# Editing a nanobody against RecX

A tyrosine in a loop of the regulatory protein RecX offers a binder both an aromatic ring to lean on and groups to hydrogen-bond with. Together with a neighboring helix, it forms the site for this nanobody.

Target sequence: MPQITAIKVNKKRPNRRSIFIDGQFAFTVSEGIFFQHNLEEGGELSDKQIKELTTADEFYKAKQAAVNLLSYRPRSIKEVSNRLVQKGWNQDLADRVTGELVDKGYLNDEEFAAIFARDRAKNKCLGPVALKSELIKTGVAQKIIEKTIEAVYSKYPADELIQRLMKKRGIDLDVPLVKKEKQRFINLLKRKGFTWDQMESVVRNLSVKTAN

Starting nanobody: QVQLVESGGGLVQAGGSLRLSCAVSGRTRGLPAIGWFRQAPGKEREFVATIDGVLDELLYADSVKGRFTISRDTAKNMVFLQMNSLKIEDTALYYCAVAATLRNYDPEDPESYNYWGQGTQVTVSS

The two are predicted to dock like this:
Amino acid sequence: MPQITAIKVNKKRPNRRSIFIDGQFAFTVSEGIFFQHNLEEGGELSDKQIKELTTADEFYKAKQAAVNLLSYRPRSIKEVSNRLVQKGWNQDLADRVTGELVDKGYLNDEEFAAIFARDRAKNKCLGPVALKSELIKTGVAQKIIEKTIEAVYSKYPADELIQRLMKKRGIDLDVPLVKKEKQRFINLLKRKGFTWDQMESVVRNLSVKTAN
Amino acid sequence: QVQLVESGGGLVQAGGSLRLSCAVSGRTRGLPAIGWFRQAPGKEREFVATIDGVLDELLYADSVKGRFTISRDTAKNMVFLQMNSLKIEDTALYYCAVAATLRNYDPEDPESYNYWGQGTQVTVSS
């Protein structure tokens, strides 16, 4: 039977213990599991016990990785799951982790989408067509996307965002533009994802220099 | 918003016991950590014990480990600190606190806690 050859206290997580079996690191356990299973140097563990404890340790480590990702910024459920799989955990384990975080309220796609949309609209002057495309890529549900877009552009109207882009580009409605400058600004608004209906009055009011 | 109300402080002789209670109201779901901190006069606020709800761990400061027990009644939204074998050095104002997000999350760091109670005084006499 496999034998515990060392037990080391984890310096960063002093309530966890690293268990070494037959001279090699095997898994970590919580203090509660450590005492519940009566783990001690020289003790034996069955292959079944080792598999169960190793699986529990993998779940714990995947949760730590998810918490670390979320400590930097809000993320969608899909992003966290994909990052866990990218780090080497299988899809089933990633789904269990994100499912638990959702159940506990630590992941919420509606809250994520609101924060994401506010940043893109308020801080980057992104229009609804491009914002919708970006939200689809985050994996949030279509109902959440529709609600989020409606809410963010009610708060940050597209015409105000377009006016900010005009000011940033030095465009004044009272000063005629060279024809190429007007076209470049229209192309910018299209790239930012504004609809024609949103651009219409601004574009109509941009005058162009006559032959100079 | 989270509101926290502590109770159970008081005067106790060294070697005695006290049980502190914290009633949590307002938002009670999705709270990564709920715990206890203390502050003695002229000292900085220090970590005592917390429930890390994300990793399902109970964390204790070394100075209280084995003497204090943190527990939770989720149905009543109550958190408790059972303090046994009290020492004069345990004299402090005890605060219940909540970490409300995972942003910059460290359950032992008071800077990670967004909501604080008013505190309850524990005085240990010789």

All structures and outcomes here are computed predictions, untested by experiment. Numbering is sequential along each chain and follows no antibody scheme.

At the start, that tyrosine, target Tyr106, meets all three binder loops: Leu31 and Pro32 in CDR1, Val54 in CDR2 and Leu102 in CDR3. Each variant is made from and compared with the current lead, the best design so far.

## Arg103Val

What happens to binding with Arg103Val? It is predicted to improve, and this variant becomes the current lead.

In CDR3, the binder's arginine hydrogen-bonds to the backbone of target Tyr72 and rests against Arg73. Valine gives up the bond but touches target Arg73 and Pro74, while binder Gly53 gains a backbone hydrogen bond to target Tyr106. A compact, uncharged side chain may sit comfortably beside this positively charged loop.

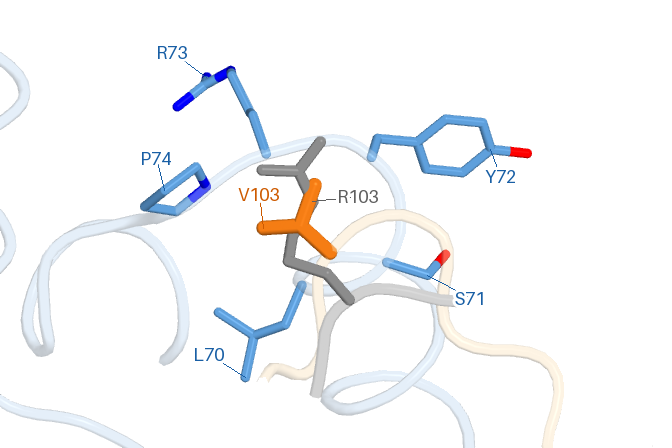
Arg103Val beside target Tyr72, Arg73 and Pro74, with the old side chain gray, the new one orange and target residues blue. Only one of the repeated predictions is pictured each time, with dashes for its possible hydrogen bonds; the description keeps to bonds found in a majority of the models.

## Gly30Leu/Asp52Pro/Leu55Asn

Does Gly30Leu/Asp52Pro/Leu55Asn make the nanobody bind better? No, predicted binding is far worse, and the current lead stays.

Beforehand, binder Gly30 bonds backbone to backbone with target Lys104, binder Asp52 forms a salt bridge with target Arg13, and binder Leu55 lies against the helix. The variant cannot be reliably placed on RecX. Lost flexibility, charge or hydrophobic surface could each be responsible.

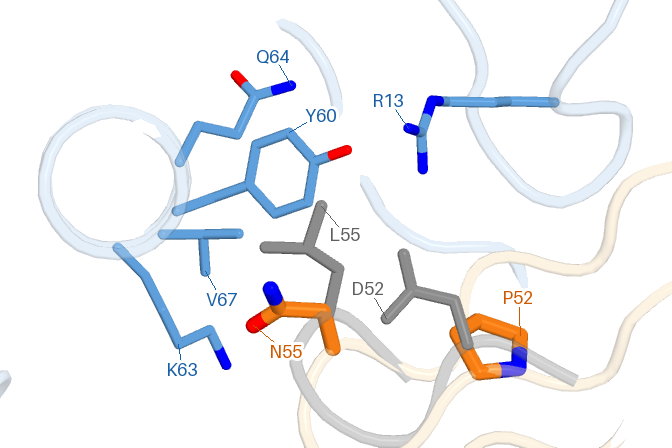
Leu55Asn and Asp52Pro, laid onto the earlier design's pose, near target Arg13, Tyr60, Lys63 and Gln64.

## Leu31His

Which direction does binding move with Leu31His? Downward in the prediction, so leucine stays.

Either CDR1 residue hydrogen-bonds to target Tyr106 through backbone. However, binder Gly30 loses its bond to target Lys104, while binder Val54 gains one there. The more polar histidine may shift how CDR1 sits.

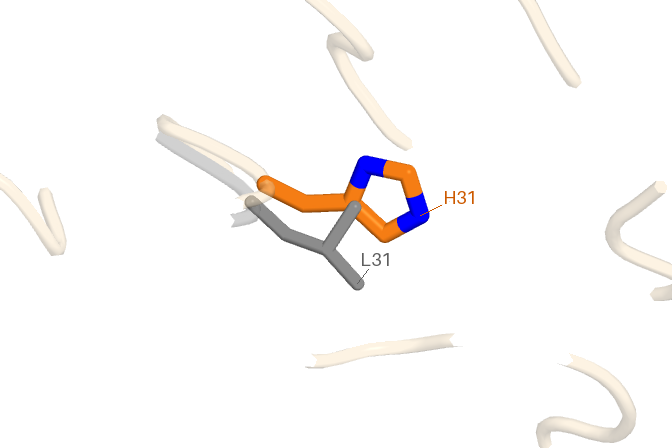
Leu31His, with no target residue close enough to draw.

## Leu55Phe

Were the binder to carry Leu55Phe, how would it fare? It is predicted to beat the current lead, and the edit is kept.

This CDR2 leucine contacts target Tyr60, Lys63 and Gln64. Phenylalanine keeps those partners and also reaches Val67, suggesting that its broad ring covers the helix better. Binder Val54 shifts from target Val67 to Lys63, and binder Glu57 stops packing against target Tyr60.

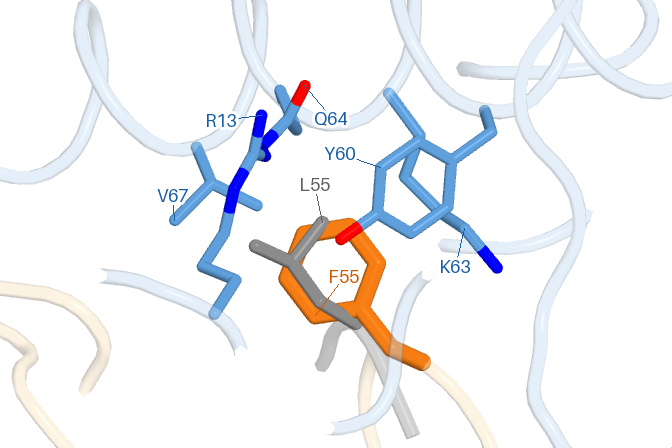
Leu55Phe against target Tyr60, Lys63, Gln64 and Val67.

## Pro32Val/Leu102Phe/Asn104Gly

What happens if we go with Pro32Val/Leu102Phe/Asn104Gly? Modelled binding improves, and all three edits are carried forward.

Binder Leu102 touches target Leu70 and Tyr106, and phenylalanine adds Val67 and Ser71. The other edits reduce contact: binder Val32 only grazes target Tyr106, where proline packs, and binder Gly104 loses asparagine's backbone bond to target Ser71. In CDR2, Val54 and Glu57 gain packing, while Asp56 loses its salt bridge to target Lys104. The larger ring plausibly fills space between helix and loop, but no single edit can be credited.

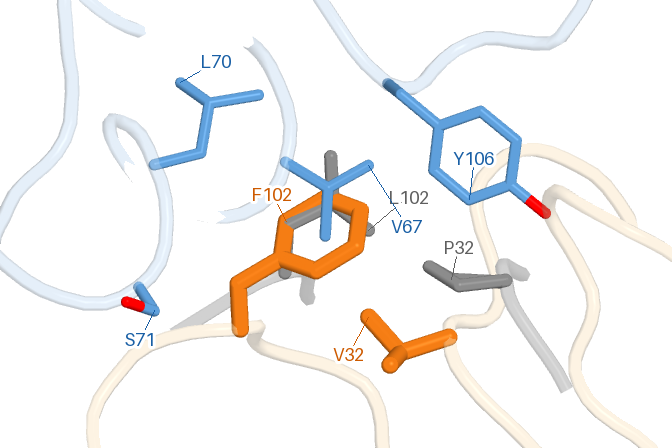
Leu102Phe and Pro32Val with target Val67, Leu70, Ser71 and Tyr106.

## Val54Leu/Leu58Thr/Val103Arg

Does Val54Leu/Leu58Thr/Val103Arg strengthen binding? No, predicted binding stays about the same, and none of these edits is kept.

In CDR2, Leu54 trades target Val67 for Leu101, and binder Thr58 adds a hydrogen bond to target Asn15. Binder Arg103 loses valine's contact with target Arg73 and only brushes Leu70, Ser71 and Tyr72. Arginine returns without a net cost, so valine's earlier advantage may depend on its surroundings.

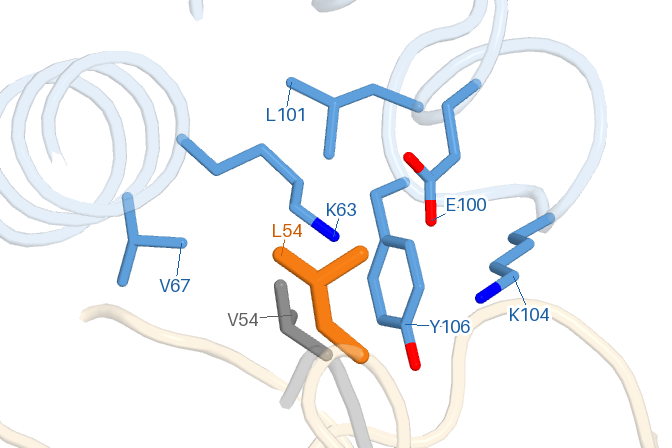
Val54Leu among target Lys63, Val67, Leu101 and Tyr106.

## Val54Leu/Leu58Thr/Thr101Asn

Which way does binding move with Val54Leu/Leu58Thr/Thr101Asn? Nowhere much: it is computed to stay flat, and the current lead stands.

Binder Leu54 reaches target Leu101 but leaves Lys63 and Val67, while binder Thr58 again adds its bond to target Asn15. At CDR3 position 101, neither threonine nor asparagine touches RecX consistently.

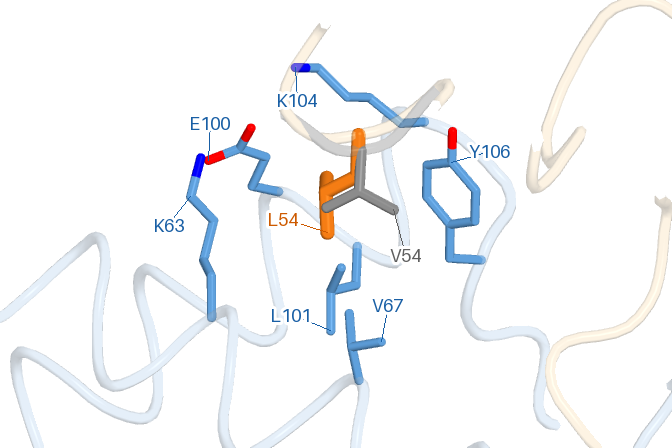
Val54Leu in this variant, near target Lys63, Val67, Leu101 and Tyr106.

## Val54Leu

How would the binder fare with Val54Leu alone? It is expected to be on par with the current lead, so valine stays.

Leucine keeps the packing and backbone bond with target Tyr106 while exchanging Lys63 and Val67 for Leu101. One nonpolar contact seems to substitute for another, leaving either side chain acceptable.

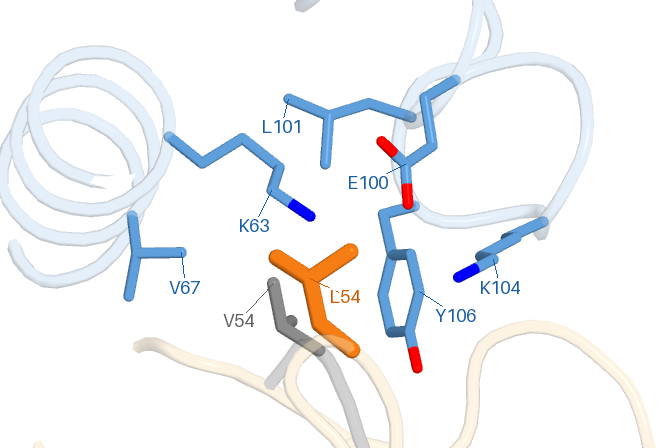
Val54Leu alone, with target Lys63, Val67, Leu101 and Tyr106.

## Leu58Thr

What does Leu58Thr do to binding? Very little in the prediction, and it is not adopted.

Threonine retains leucine's backbone hydrogen bond to target Asn15 and adds one through its hydroxyl. That bond may merely repay the cost of taking polar groups out of water.

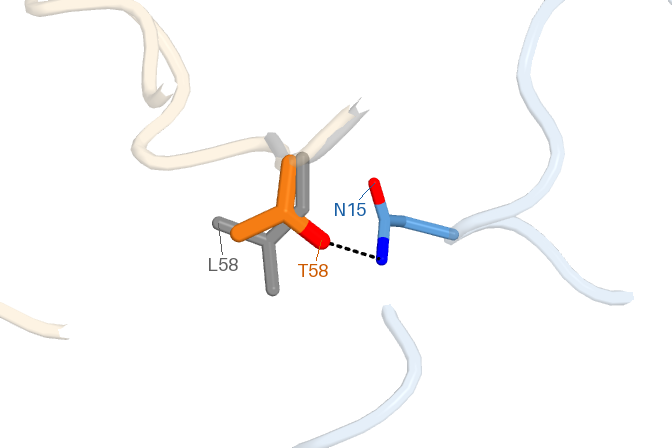
Leu58Thr beside target Asn15.

## Phe55Ala/Glu57Met/Val103Tyr

Does Phe55Ala/Glu57Met/Val103Tyr help the nanobody bind? No, it is predicted to bind far worse, and the edits are dropped.

No dependable bound arrangement emerges. Alanine removes the ring covering the target helix, methionine cannot reproduce glutamate's hydrogen bond to target Tyr60, and tyrosine adds bulk where valine meets target Arg73. Any of these could contribute.

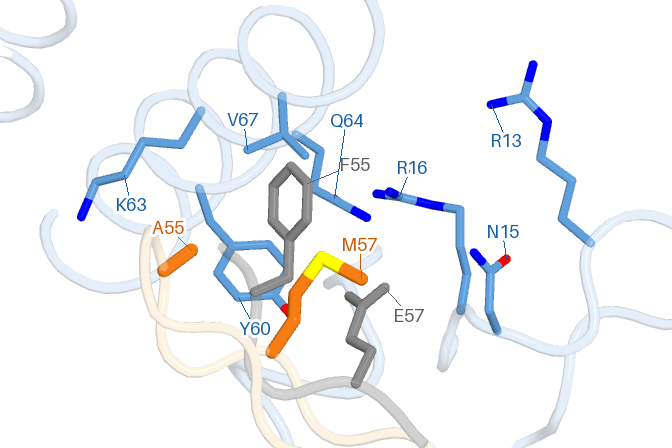
Phe55Ala and Glu57Met near target Asn15, Tyr60, Lys63, Gln64 and Val67.

## Gly30Arg

Which direction does binding take with Gly30Arg? Predicted binding falls steeply, so glycine stays.

Arginine gains a salt bridge to target Glu111 and both touches and hydrogen-bonds to Gly105. But glycine's backbone bond to target Lys104 disappears, as does binder Arg29's bond to target Asp103. The new contacts apparently cannot replace CDR1's close fit along the target backbone.

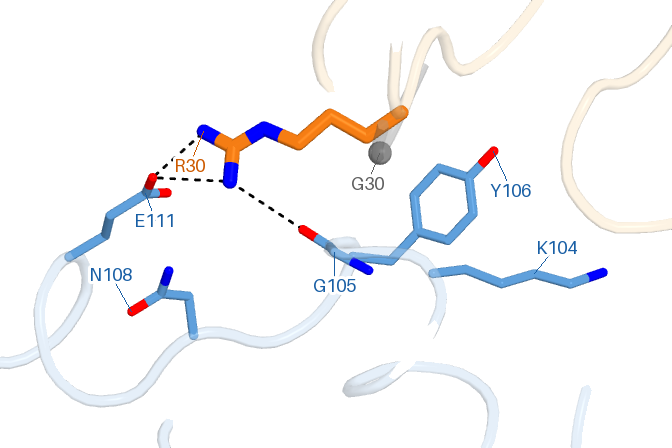
Gly30Arg with target Lys104, Gly105, Tyr106 and Glu111.

## Gly30Asp

Were the binder to carry Gly30Asp, how would it compare? It is predicted to fall far below the current lead, which stays.

Aspartate lies against target Gly105 and Tyr106, and binder Arg27 gains a salt bridge to target Glu111, yet the backbone bond to target Lys104 is lost again. Since opposite charges both fare badly, the position probably needs glycine's small size or backbone freedom.

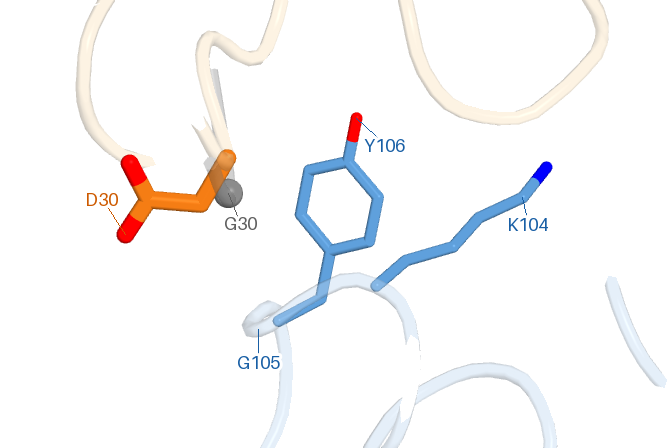
Gly30Asp with target Lys104, Gly105 and Tyr106.

## Leu58Ile

What happens to binding with Leu58Ile? It is roughly unchanged in the prediction, and leucine remains.

Isoleucine preserves the backbone bond to target Asn15, as threonine does. This position appears to work mainly through its backbone.

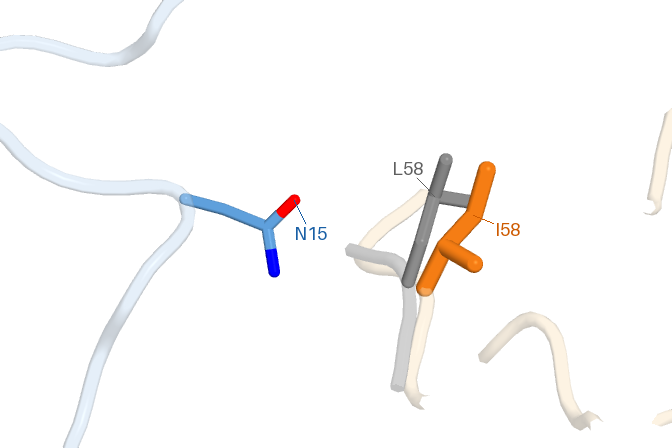
Leu58Ile beside target Asn15.

## Arg29Tyr

Does Arg29Tyr improve binding? No, modelled binding is weaker, so arginine stays.

This CDR1 arginine hydrogen-bonds to the backbone of target Val102 and Asp103, near the end of a helix. Tyrosine instead rests on target Gly105. Exposed carbonyls at a helix end probably suit arginine's positive charge and hydrogen-bond donors better than an aromatic ring.

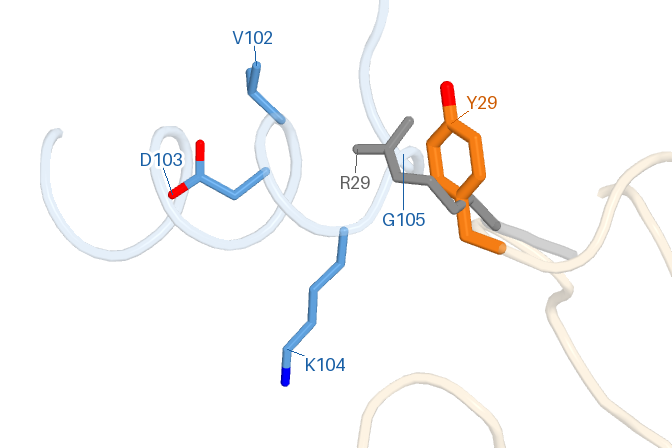
Arg29Tyr near target Val102, Asp103, Lys104 and Gly105.

## Val32Pro/Phe102Pro/Val103Ile

Where does binding go with Val32Pro/Phe102Pro/Val103Ile? Sharply downward in the prediction, and the edits are discarded.

The variant has no trustworthy placement on RecX. Binder Pro32 restores a starting residue, and Ile103 modestly enlarges the valine facing target Arg73. Binder Pro102 constrains CDR3 and removes the ring touching target Val67, Leu70, Ser71 and Tyr106. It is the likeliest cause, though it is not tested alone.

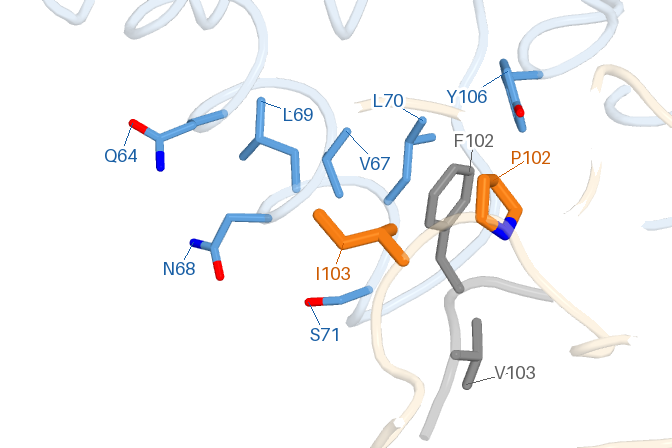
Val103Ile and Phe102Pro, laid onto the earlier design's pose, near target Val67, Leu70, Ser71 and Tyr106.

## What RecX wants from a binder

The best design carries Pro32Val/Leu55Phe/Leu102Phe/Arg103Val/Asn104Gly and is predicted to bind far better than the start.

Final nanobody: QVQLVESGGGLVQAGGSLRLSCAVSGRTRGLVAIGWFRQAPGKEREFVATIDGVFDELLYADSVKGRFTISRDTAKNMVFLQMNSLKIEDTALYYCAVAATFVGYDPEDPESYNYWGQGTQVTVSS

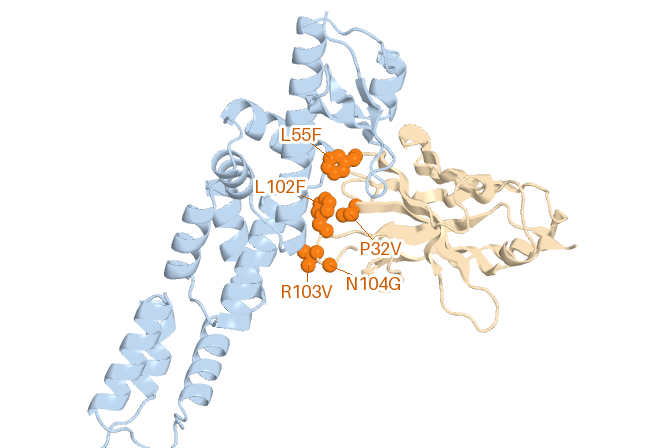
The final complex, with the target pale blue, the binder pale orange and side chains that differ from the start as orange spheres.

The predictions favor broad hydrophobic coverage of the target helix from Tyr60 to Ser71. Phenylalanine at binder position 55 helps by itself, while phenylalanine at 102, which also reaches target Tyr106, belongs to a favorable combination. Valine suits binder position 103 beside target Arg73, though its advantage may depend on context.

They also favor a CDR1 that hydrogen-bonds along target Val102 to Tyr106, using binder Arg29, Leu31 and especially Gly30. Binder position 54 accepts valine or leucine, and 58 accepts leucine, isoleucine or threonine.

The predictions argue against charged side chains at binder position 30, tyrosine at 29 and histidine at 31. They also disfavor combinations that strip hydrophobic bulk from 55 or 102, including those that put proline into CDR2 or CDR3.